# Mutations in a nanobody directed at an FkbM methyltransferase domain

The binder, a nanobody, covers one face of a helix, the loop and strand that follow it, and a few residues near the amino terminus of its target, a methyltransferase FkbM domain-containing protein from the Parcubacteria group.

Target sequence: MLRNLNFEGHKITFEERDEVDRSVAAEIFKFREYRAAEPVIKSAKTIIDVGAHVGLFSLYCLALNPAVKVIALEPEPNNFARLTGTLALNSVTSVRATPLALAAKTGQARLLLAPDSHNHHLVPKDDPGEGISVKTASLSGLRKQEKLGPIDLIKMDIEGGEYEVVASWTPTDFASVKNIILEYHDTVKNGRKILEKIFRENGFGVQTFPNKFCRRLGFIWANNKRK

Starting nanobody sequence: QVKLQESGGGLVQPGGSLRLSCASSVPISSFVLIGWYRQAPGKQRELVAGIINGIRKIYADSVKGRFTISRDDAKNTVFLQMNSLTTEDTAVYYCNAFTLRRGRIIAYWGQGTQVTVSS

Computed backbone of the complex, before any changes:
């Protein structure tokens, strides 16, 4: 089903295939779950959309700032096809879509396929679940590959992979990023407090926005205090 | 490098039918999106119908059930069958396609073909 909505004076068009697509669109455009990042988005030069899925966050950024450069990472081939289709439906030529997962290491990893396409996540090579091989990049690898200077915002929603990714960052990696908005997915092993501690130890101010209905989910807003 | 050529427009009475064709210089499977936009006098260009990633057919609400998009891969051609036409369908119809090159979407447009629905 082809859906249209108006956001900040812009018409946004996307394909709604199921209830999840409707819910994600509402979360971004109606409920504005990324609202904490909006002042940064409006003035950003470079944004990385990690876990871009079907591209709605990237469109949200462009509606707020038509001049922003967005690099959208989506490793899963079907989601990547949807991402590029969404960009085409909106005649967006300024986003660089990359079939790549942000990870601790540059290389290859196995992506476990979930029934809900939002819930795909990286797993160890020997995991028995159904999965595919995908290309990965570390943050430093991505910065080199894309020849990036300072990154104004990273949006990260990678279904539990965020802990290992952030824990892998070097001091140079942290210094290259001004702001991060991250959806955390707490598990028995990994909690949001681990992420908060890592960010604070690396010079970031941290605000946390727990989900009202699920305490294991929420957002971290981290801003680099270093100048 | 990508060229799109429309044909099949013309004058038709309300309730009538027309079939538009868009011949592509490259295979249809190479497009992220290929389809039809239209622009009526004094209005903005709007998407009418398209084929996303060679598989999924999409339609604007205003034409759903009346228009059908299809393809002939051997001829690298996309068709728009337009049935039950009304005066609201009067517009220049453009073939439009998008490719992906180095992570970016690139747009191509045909020259347009006039469709006029009048009693």
């Amino acid at each position: 089903m082809l859906r249209n909505l108006n956001f900040e004076g812009h018409k946004i068009t996307f394909e709604e295939r199921d209830e999840v697509d409707r819910s994600v669109a509402a979360e971004i455009f109606k409920f504005r779950e990324y609202r904490a990042a909006e002042p940064v988005i409006k003035s950003a030069k470079t944004i990385i959309d990690v876990g871009a899925h079907v591209g709605l966050f990237s469109l949200y950024c462009l509606a707020l700032n038509p001049a922003v450069k967005v690099i959208a990472l989506e490793p899963e081939p079907n989601n990547f096809a949807r991402l590029t289709g969404t960009l085409a439906l909106n005649s967006v030529t300024s986003v660089r879509a990359t079939p790549l997962a942000l990870a601790a290491k540059t290389g290859q990893a196995r992506l476990l396929l979930a029934p809900d396409s939002h819930n795909h996540h990286l797993v160890p090579k020997d995991d028995p679940g159904e999965g595919i091989s995908v290309k990965t990049a570390s943050l430093s690898g991505l910065r080199k590959q894309e020849k990036l200077g300072p990154i104004d915002l990273i949006k990260m929603d990678i279904e539990g992979g965020e802990y290992e990714v952030v824990a892998s960052w070097t001091p140079t990696d942290f210094a290259s990023v001004k702001n991060i908005i991250l959806e955390y997915h707490d598990t028995v092993k990994n909690g949001r407090k681990i992420l908060e501690k890592i960010f604070r130890e690396n010079g970031f101010g941290v605000q946390t926005f727990p989900n009202k209905f699920c305490r294991r989910l929420g957002f971290i807003w981290a801003n680099n205090k270093r100048k | 490098q990508v060229k799109l050529q429309e044909s099949g427009g013309g004058l038709v009475q309300p309730g009538g039918s027309l079939r538009l064709s868009c011949a592509s210089s490259v295979p249809i499977s190479s497009f992220v999106l290929i389809g039809w936009y239209r622009q009526a006098p004094g209005k903005q260009r709007e998407l009418v119908a398209g084929i996303i990633n060679g598989i999924r057919k999409i339609y604007a609400d205003s034409v759903k059930g009346r228009f059908t998009i299809s393809r002939d891969d051997a001829k690298n051609t996309v068709f728009l069958q337009m049935n039950s036409l009304t005066t609201e369908d009067t517009a220049v119809y453009y073939c439009n396609a998008f490719t992906l090159r180095r992570g970016r979407i690139i747009a191509y447009w045909g020259q347009g073909t006039q469709v006029t629905v009048s009693s």

All structures and binding effects described here are computed, not measured. Residues are numbered sequentially along each chain, without an antibody numbering scheme.

In the starting model, the nanobody's CDR1 and CDR2 loops rest on the helix, and its Arg56 forms a salt bridge with target Glu15. CDR3 spans the helix and the strand carrying target Arg96 and Ala97. Each mutant is made from the working design, the best one so far, and compared with it.

## p.Asn53Leu and p.Arg102Glu

Following p.Asn53Leu and p.Arg102Glu, the nanobody is predicted to bind more tightly. In CDR2, Asn53 hydrogen bonds to the backbone of target Ala81, whereas leucine makes a nonpolar contact with that residue. In CDR3, position 102 keeps its backbone hydrogen bond to target Arg96. Binder Ile52 also gains contact with target Gly85, and binder Ile105 with target Thr93.

Better packing and less positive charge near Arg96 may both help, but their shares cannot be separated. Both mutations enter the working design.

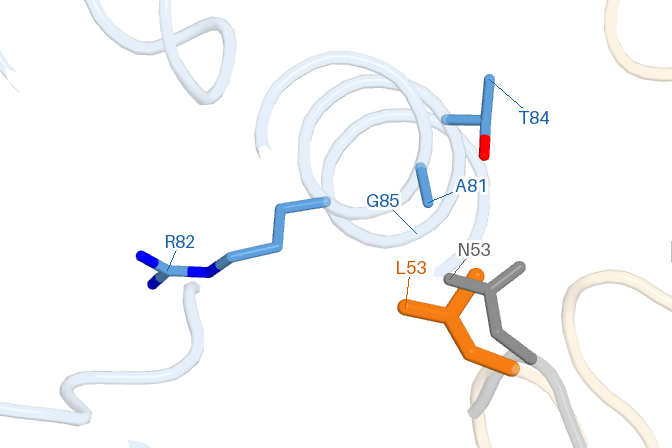
Close-up of p.Asn53Leu, with the old side chain in gray, the new one in orange, and target Ala81, Arg82, Thr84 and Gly85 in blue. These views use one predicted model apiece and draw its polar contacts as dashes; the description keeps to bonds found in a majority of the models.

## p.Arg104Tyr

With p.Arg104Tyr, predicted binding moves upward. The CDR3 arginine hydrogen bonds to the backbone of target Ser94 and lies against Arg96. Tyrosine gives up that bond but lies along target Ser94, Val95 and Arg96. A flat, neutral ring probably suits this stretch better than a positive charge near target Lys69 and Arg96. The mutation is kept.

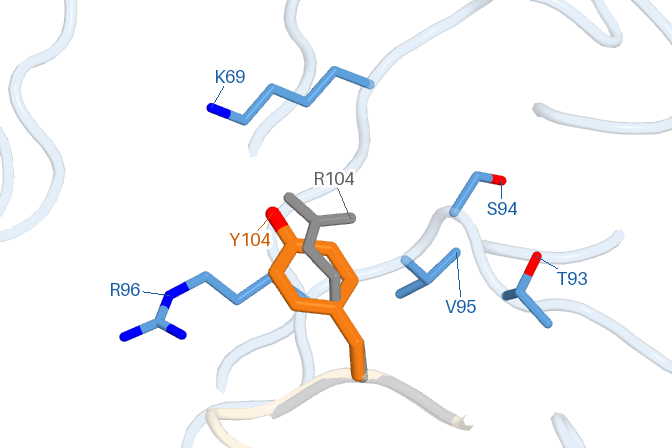
Mutation p.Arg104Tyr beside target Lys69, Ser94, Val95 and Arg96.

## p.Ile105Ser

Judged against the working design, p.Ile105Ser confers greatly diminished predicted binding. Ile105 in CDR3 nestles among target Thr84, Leu87, Ala88 and Thr93, where the helix meets the loop. Serine only grazes this site, so it likely leaves nonpolar surface uncovered and brings a hydroxyl that is costly to bury. Ile105 stays.

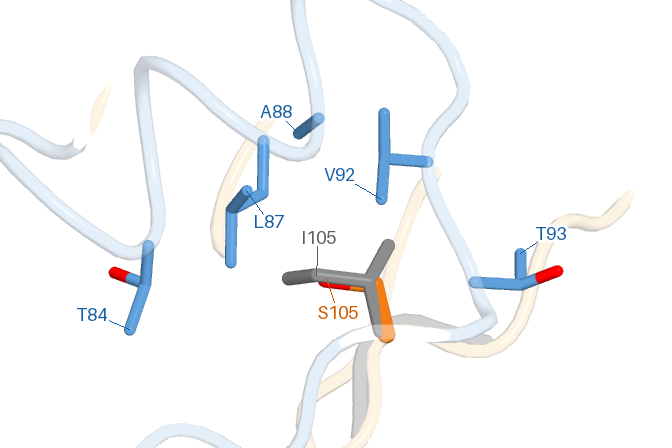
Mutation p.Ile105Ser among target Thr84, Leu87, Ala88, Val92 and Thr93.

## p.Ile52Tyr and p.Gly103Val

After p.Ile52Tyr and p.Gly103Val, the nanobody is expected to bind less tightly. Tyr52 in CDR2 retains the contacts with target Gly85 and Leu89 and adds Glu15. Val103 in CDR3 preserves the main-chain hydrogen bond with target Ala97 and adds packing against Arg96 and Ala97.

Elsewhere, binder Tyr104 gains a hydrogen bond to target Arg96 while binder Glu102 loses its own. Binder Arg56 and Ile105 lose their packing against target Arg17 and Ala88, respectively. The added bulk may displace neighbors, though neither mutation can be singled out. Both are dropped.

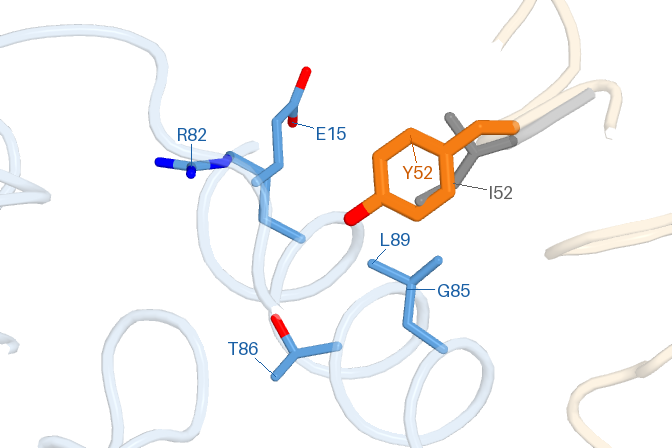
Mutation p.Ile52Tyr with target Glu15, Arg82, Gly85 and Leu89.

## p.Glu102Gln

For p.Glu102Gln, predicted binding shows no clear shift. Both residues hydrogen bond to target Arg96 through their backbone, which suggests that a negative side chain is unnecessary here. The working design retains Glu102.

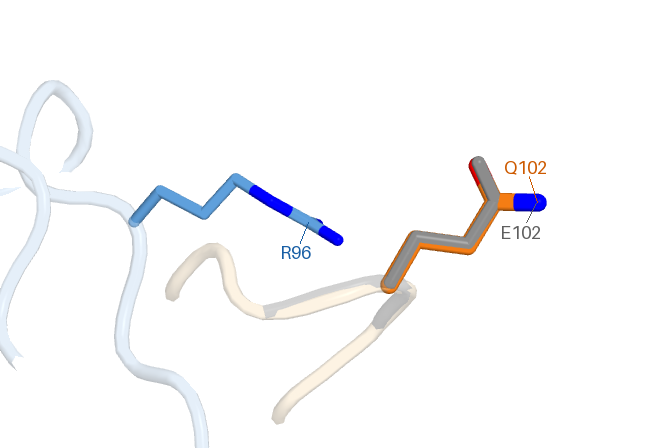
Mutation p.Glu102Gln next to target Arg96.

## p.Val32Arg and p.Leu53Val

Relative to the working design, p.Val32Arg with p.Leu53Val confers much weaker modelled binding. Arg32 in CDR1 maintains the contact with target Thr84 and adds a hydrogen bond to it. Val53 loses leucine's contact with target Ala81 and finds no stable partner, while binder Ile52 parts from target Gly85.

A long, charged residue may fit poorly against the helix despite its new bond, but this mutant does not isolate that effect. Neither mutation is kept.

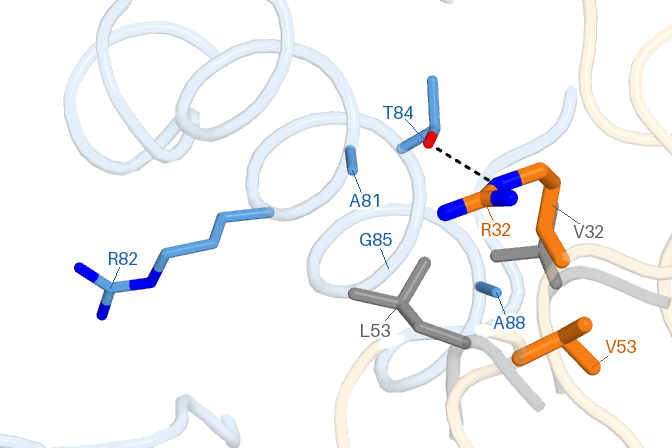
Mutations p.Val32Arg and p.Leu53Val against target Ala81, Thr84, Gly85 and Ala88.

## p.Ile58Val and p.Leu100Asp

Following p.Ile58Val and p.Leu100Asp, the nanobody is predicted to bind far less tightly. Ile58 in CDR2 only brushes target Leu2 and Leu89, whereas Leu100 in CDR3 sits against target Phe80 and Thr84. The mutant cannot be placed reliably on the target, so its contacts are unknown. A carboxylate facing Phe80 is a plausible but unproven cause. Both mutations are discarded.

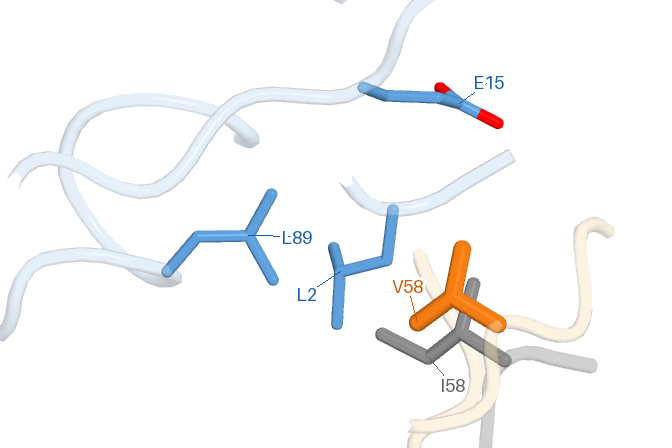
Mutation p.Ile58Val with target Leu2, Glu15 and Leu89.

## p.Phe98Asp and p.Tyr104Gly

With p.Phe98Asp and p.Tyr104Gly, computed binding moves sharply downward. CDR3 loses two rings, one covering target Ala88 and Ser91 and the other Ser94 through Arg96. No dependable model of the complex emerges, so lost packing is only an inferred explanation. The working design is unchanged.

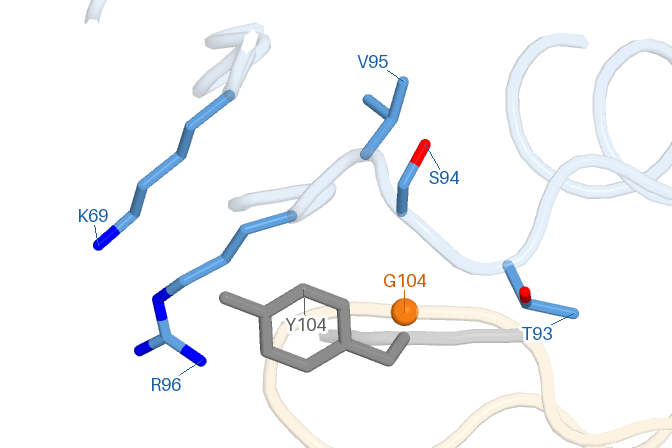
Mutation p.Tyr104Gly, laid onto the earlier design's pose, near target Ser94, Val95 and Arg96.

## p.Tyr104Phe

Judged against the working design, p.Tyr104Phe confers essentially no change in predicted binding. Phenylalanine covers target Ser94, Val95 and Arg96 as tyrosine does, implying that the ring matters more than the hydroxyl. Tyr104 remains.

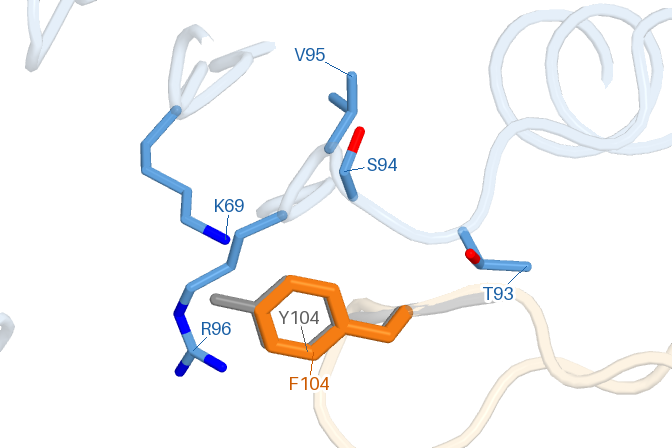
Mutation p.Tyr104Phe alongside target Ser94, Val95 and Arg96.

## p.Phe98Leu

After p.Phe98Leu, the nanobody is expected to bind much less tightly. Leucine still touches target Ala88 but no longer reaches Ser91. Nonpolar character alone thus seems insufficient, and the end of the helix appears to call for the ring's reach or shape. Phe98 is retained.

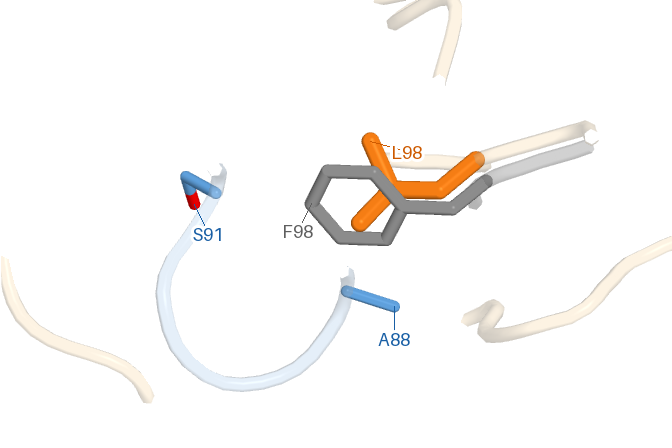
Mutation p.Phe98Leu facing target Ala88 and Ser91.

## p.Phe98Leu and p.Tyr104Glu

For p.Phe98Leu combined with p.Tyr104Glu, predicted binding falls steeply. The rings that cover target Ala88, Ser91 and Ser94 through Arg96 are both gone, and the mutant's position is too uncertain to assign new contacts. Because p.Phe98Leu is very damaging alone, the cost of the glutamate is unclear. Neither is carried forward.

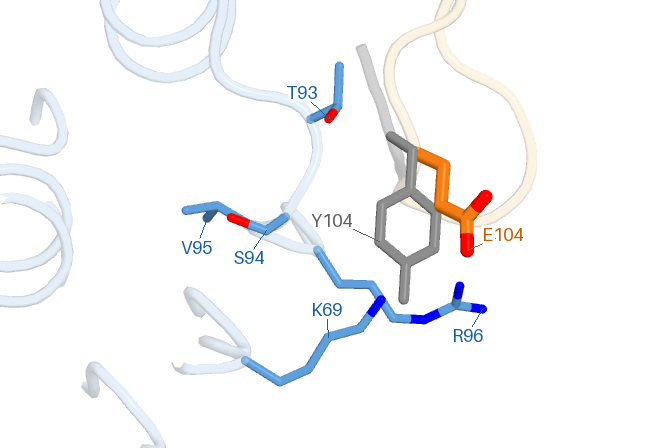
Mutation p.Tyr104Glu with target Lys69, Ser94, Val95 and Arg96.

## p.Leu53Ala

Compared with the working design, p.Leu53Ala leaves modelled binding about the same. Alanine has no lasting contact with target Ala81, and binder Ile52 loses target Gly85, so both contacts appear dispensable. The same losses accompany p.Val32Arg with p.Leu53Val, which points indirectly to the arginine as the larger problem in that mutant. Leu53 stays.

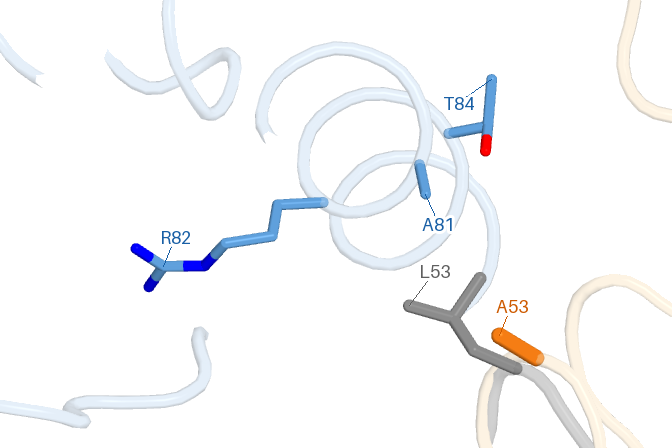
Mutation p.Leu53Ala near target Ala81, Arg82 and Thr84.

## p.Ile52Leu and p.Leu100Tyr

Following p.Ile52Leu and p.Leu100Tyr, the nanobody is predicted to bind more tightly. Leu52 keeps the contacts with target Gly85 and Leu89 and extends to Glu15. Tyr100 preserves those with target Phe80 and Thr84, and also touches Ala97 and hydrogen bonds to its backbone.

The tyrosine plausibly helps by bridging helix and strand, although the gain can be assigned only to the pair. Both mutations join the working design.

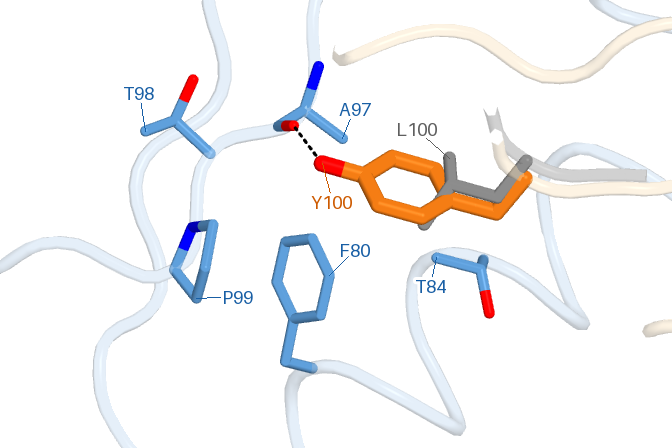
Mutation p.Leu100Tyr among target Phe80, Thr84, Ala97 and Pro99.

## p.Leu52Arg and p.Glu102Arg

With p.Leu52Arg and p.Glu102Arg, predicted binding moves far downward. Arg52 forms a salt bridge with target Glu15 and a hydrogen bond to the backbone of Ala81, but it leaves Leu89 and approaches the positive charges of target Arg17 and Arg82. Binder Leu53 loses a contact with Arg82. Arg102 keeps the backbone bond to target Arg96 while restoring a like charge nearby.

Repulsion and lost packing may outweigh the new polar bonds, and either mutation could contribute. Neither is kept.

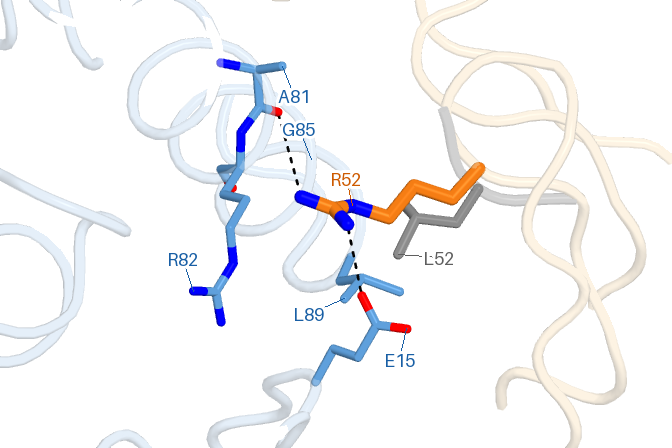
Mutation p.Leu52Arg with target Glu15, Ala81, Arg82, Gly85 and Leu89.

## Final design

The best design overall carries p.Ile52Leu, p.Asn53Leu, p.Leu100Tyr, p.Arg102Glu and p.Arg104Tyr. Its predicted binding is far better than that of the starting nanobody, and its interface is modelled with confidence.

Final nanobody sequence: QVKLQESGGGLVQPGGSLRLSCASSVPISSFVLIGWYRQAPGKQRELVAGILLGIRKIYADSVKGRFTISRDDAKNTVFLQMNSLTTEDTAVYYCNAFTYREGYIIAYWGQGTQVTVSS

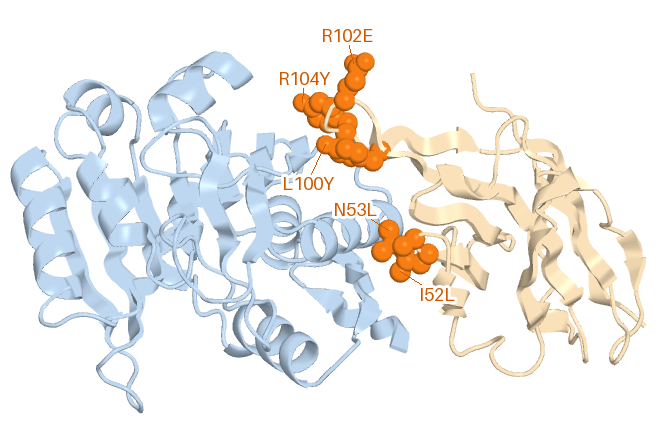
The whole final complex, with the target in pale blue, the binder in pale orange and side chains that differ from the start as orange spheres.

## What the target wants from a binder

The predictions favor an interface carried by nonpolar and aromatic CDR3 residues: phenylalanine at 98, a bulky aliphatic side chain such as isoleucine at 105, and tyrosine or phenylalanine at 104. They also favor binder Tyr100 together with Leu52. Position 53 accepts leucine or alanine, and position 102, which bonds through its backbone, accepts glutamate or glutamine.

They argue against shrinking positions 98 or 105. With less certainty, since the evidence comes from paired mutations, they disfavor arginine at 32 or 52, aspartate at 100, and added bulk at 52 and 103 together. On this surface, a new hydrogen bond or salt bridge does not by itself ensure better predicted binding.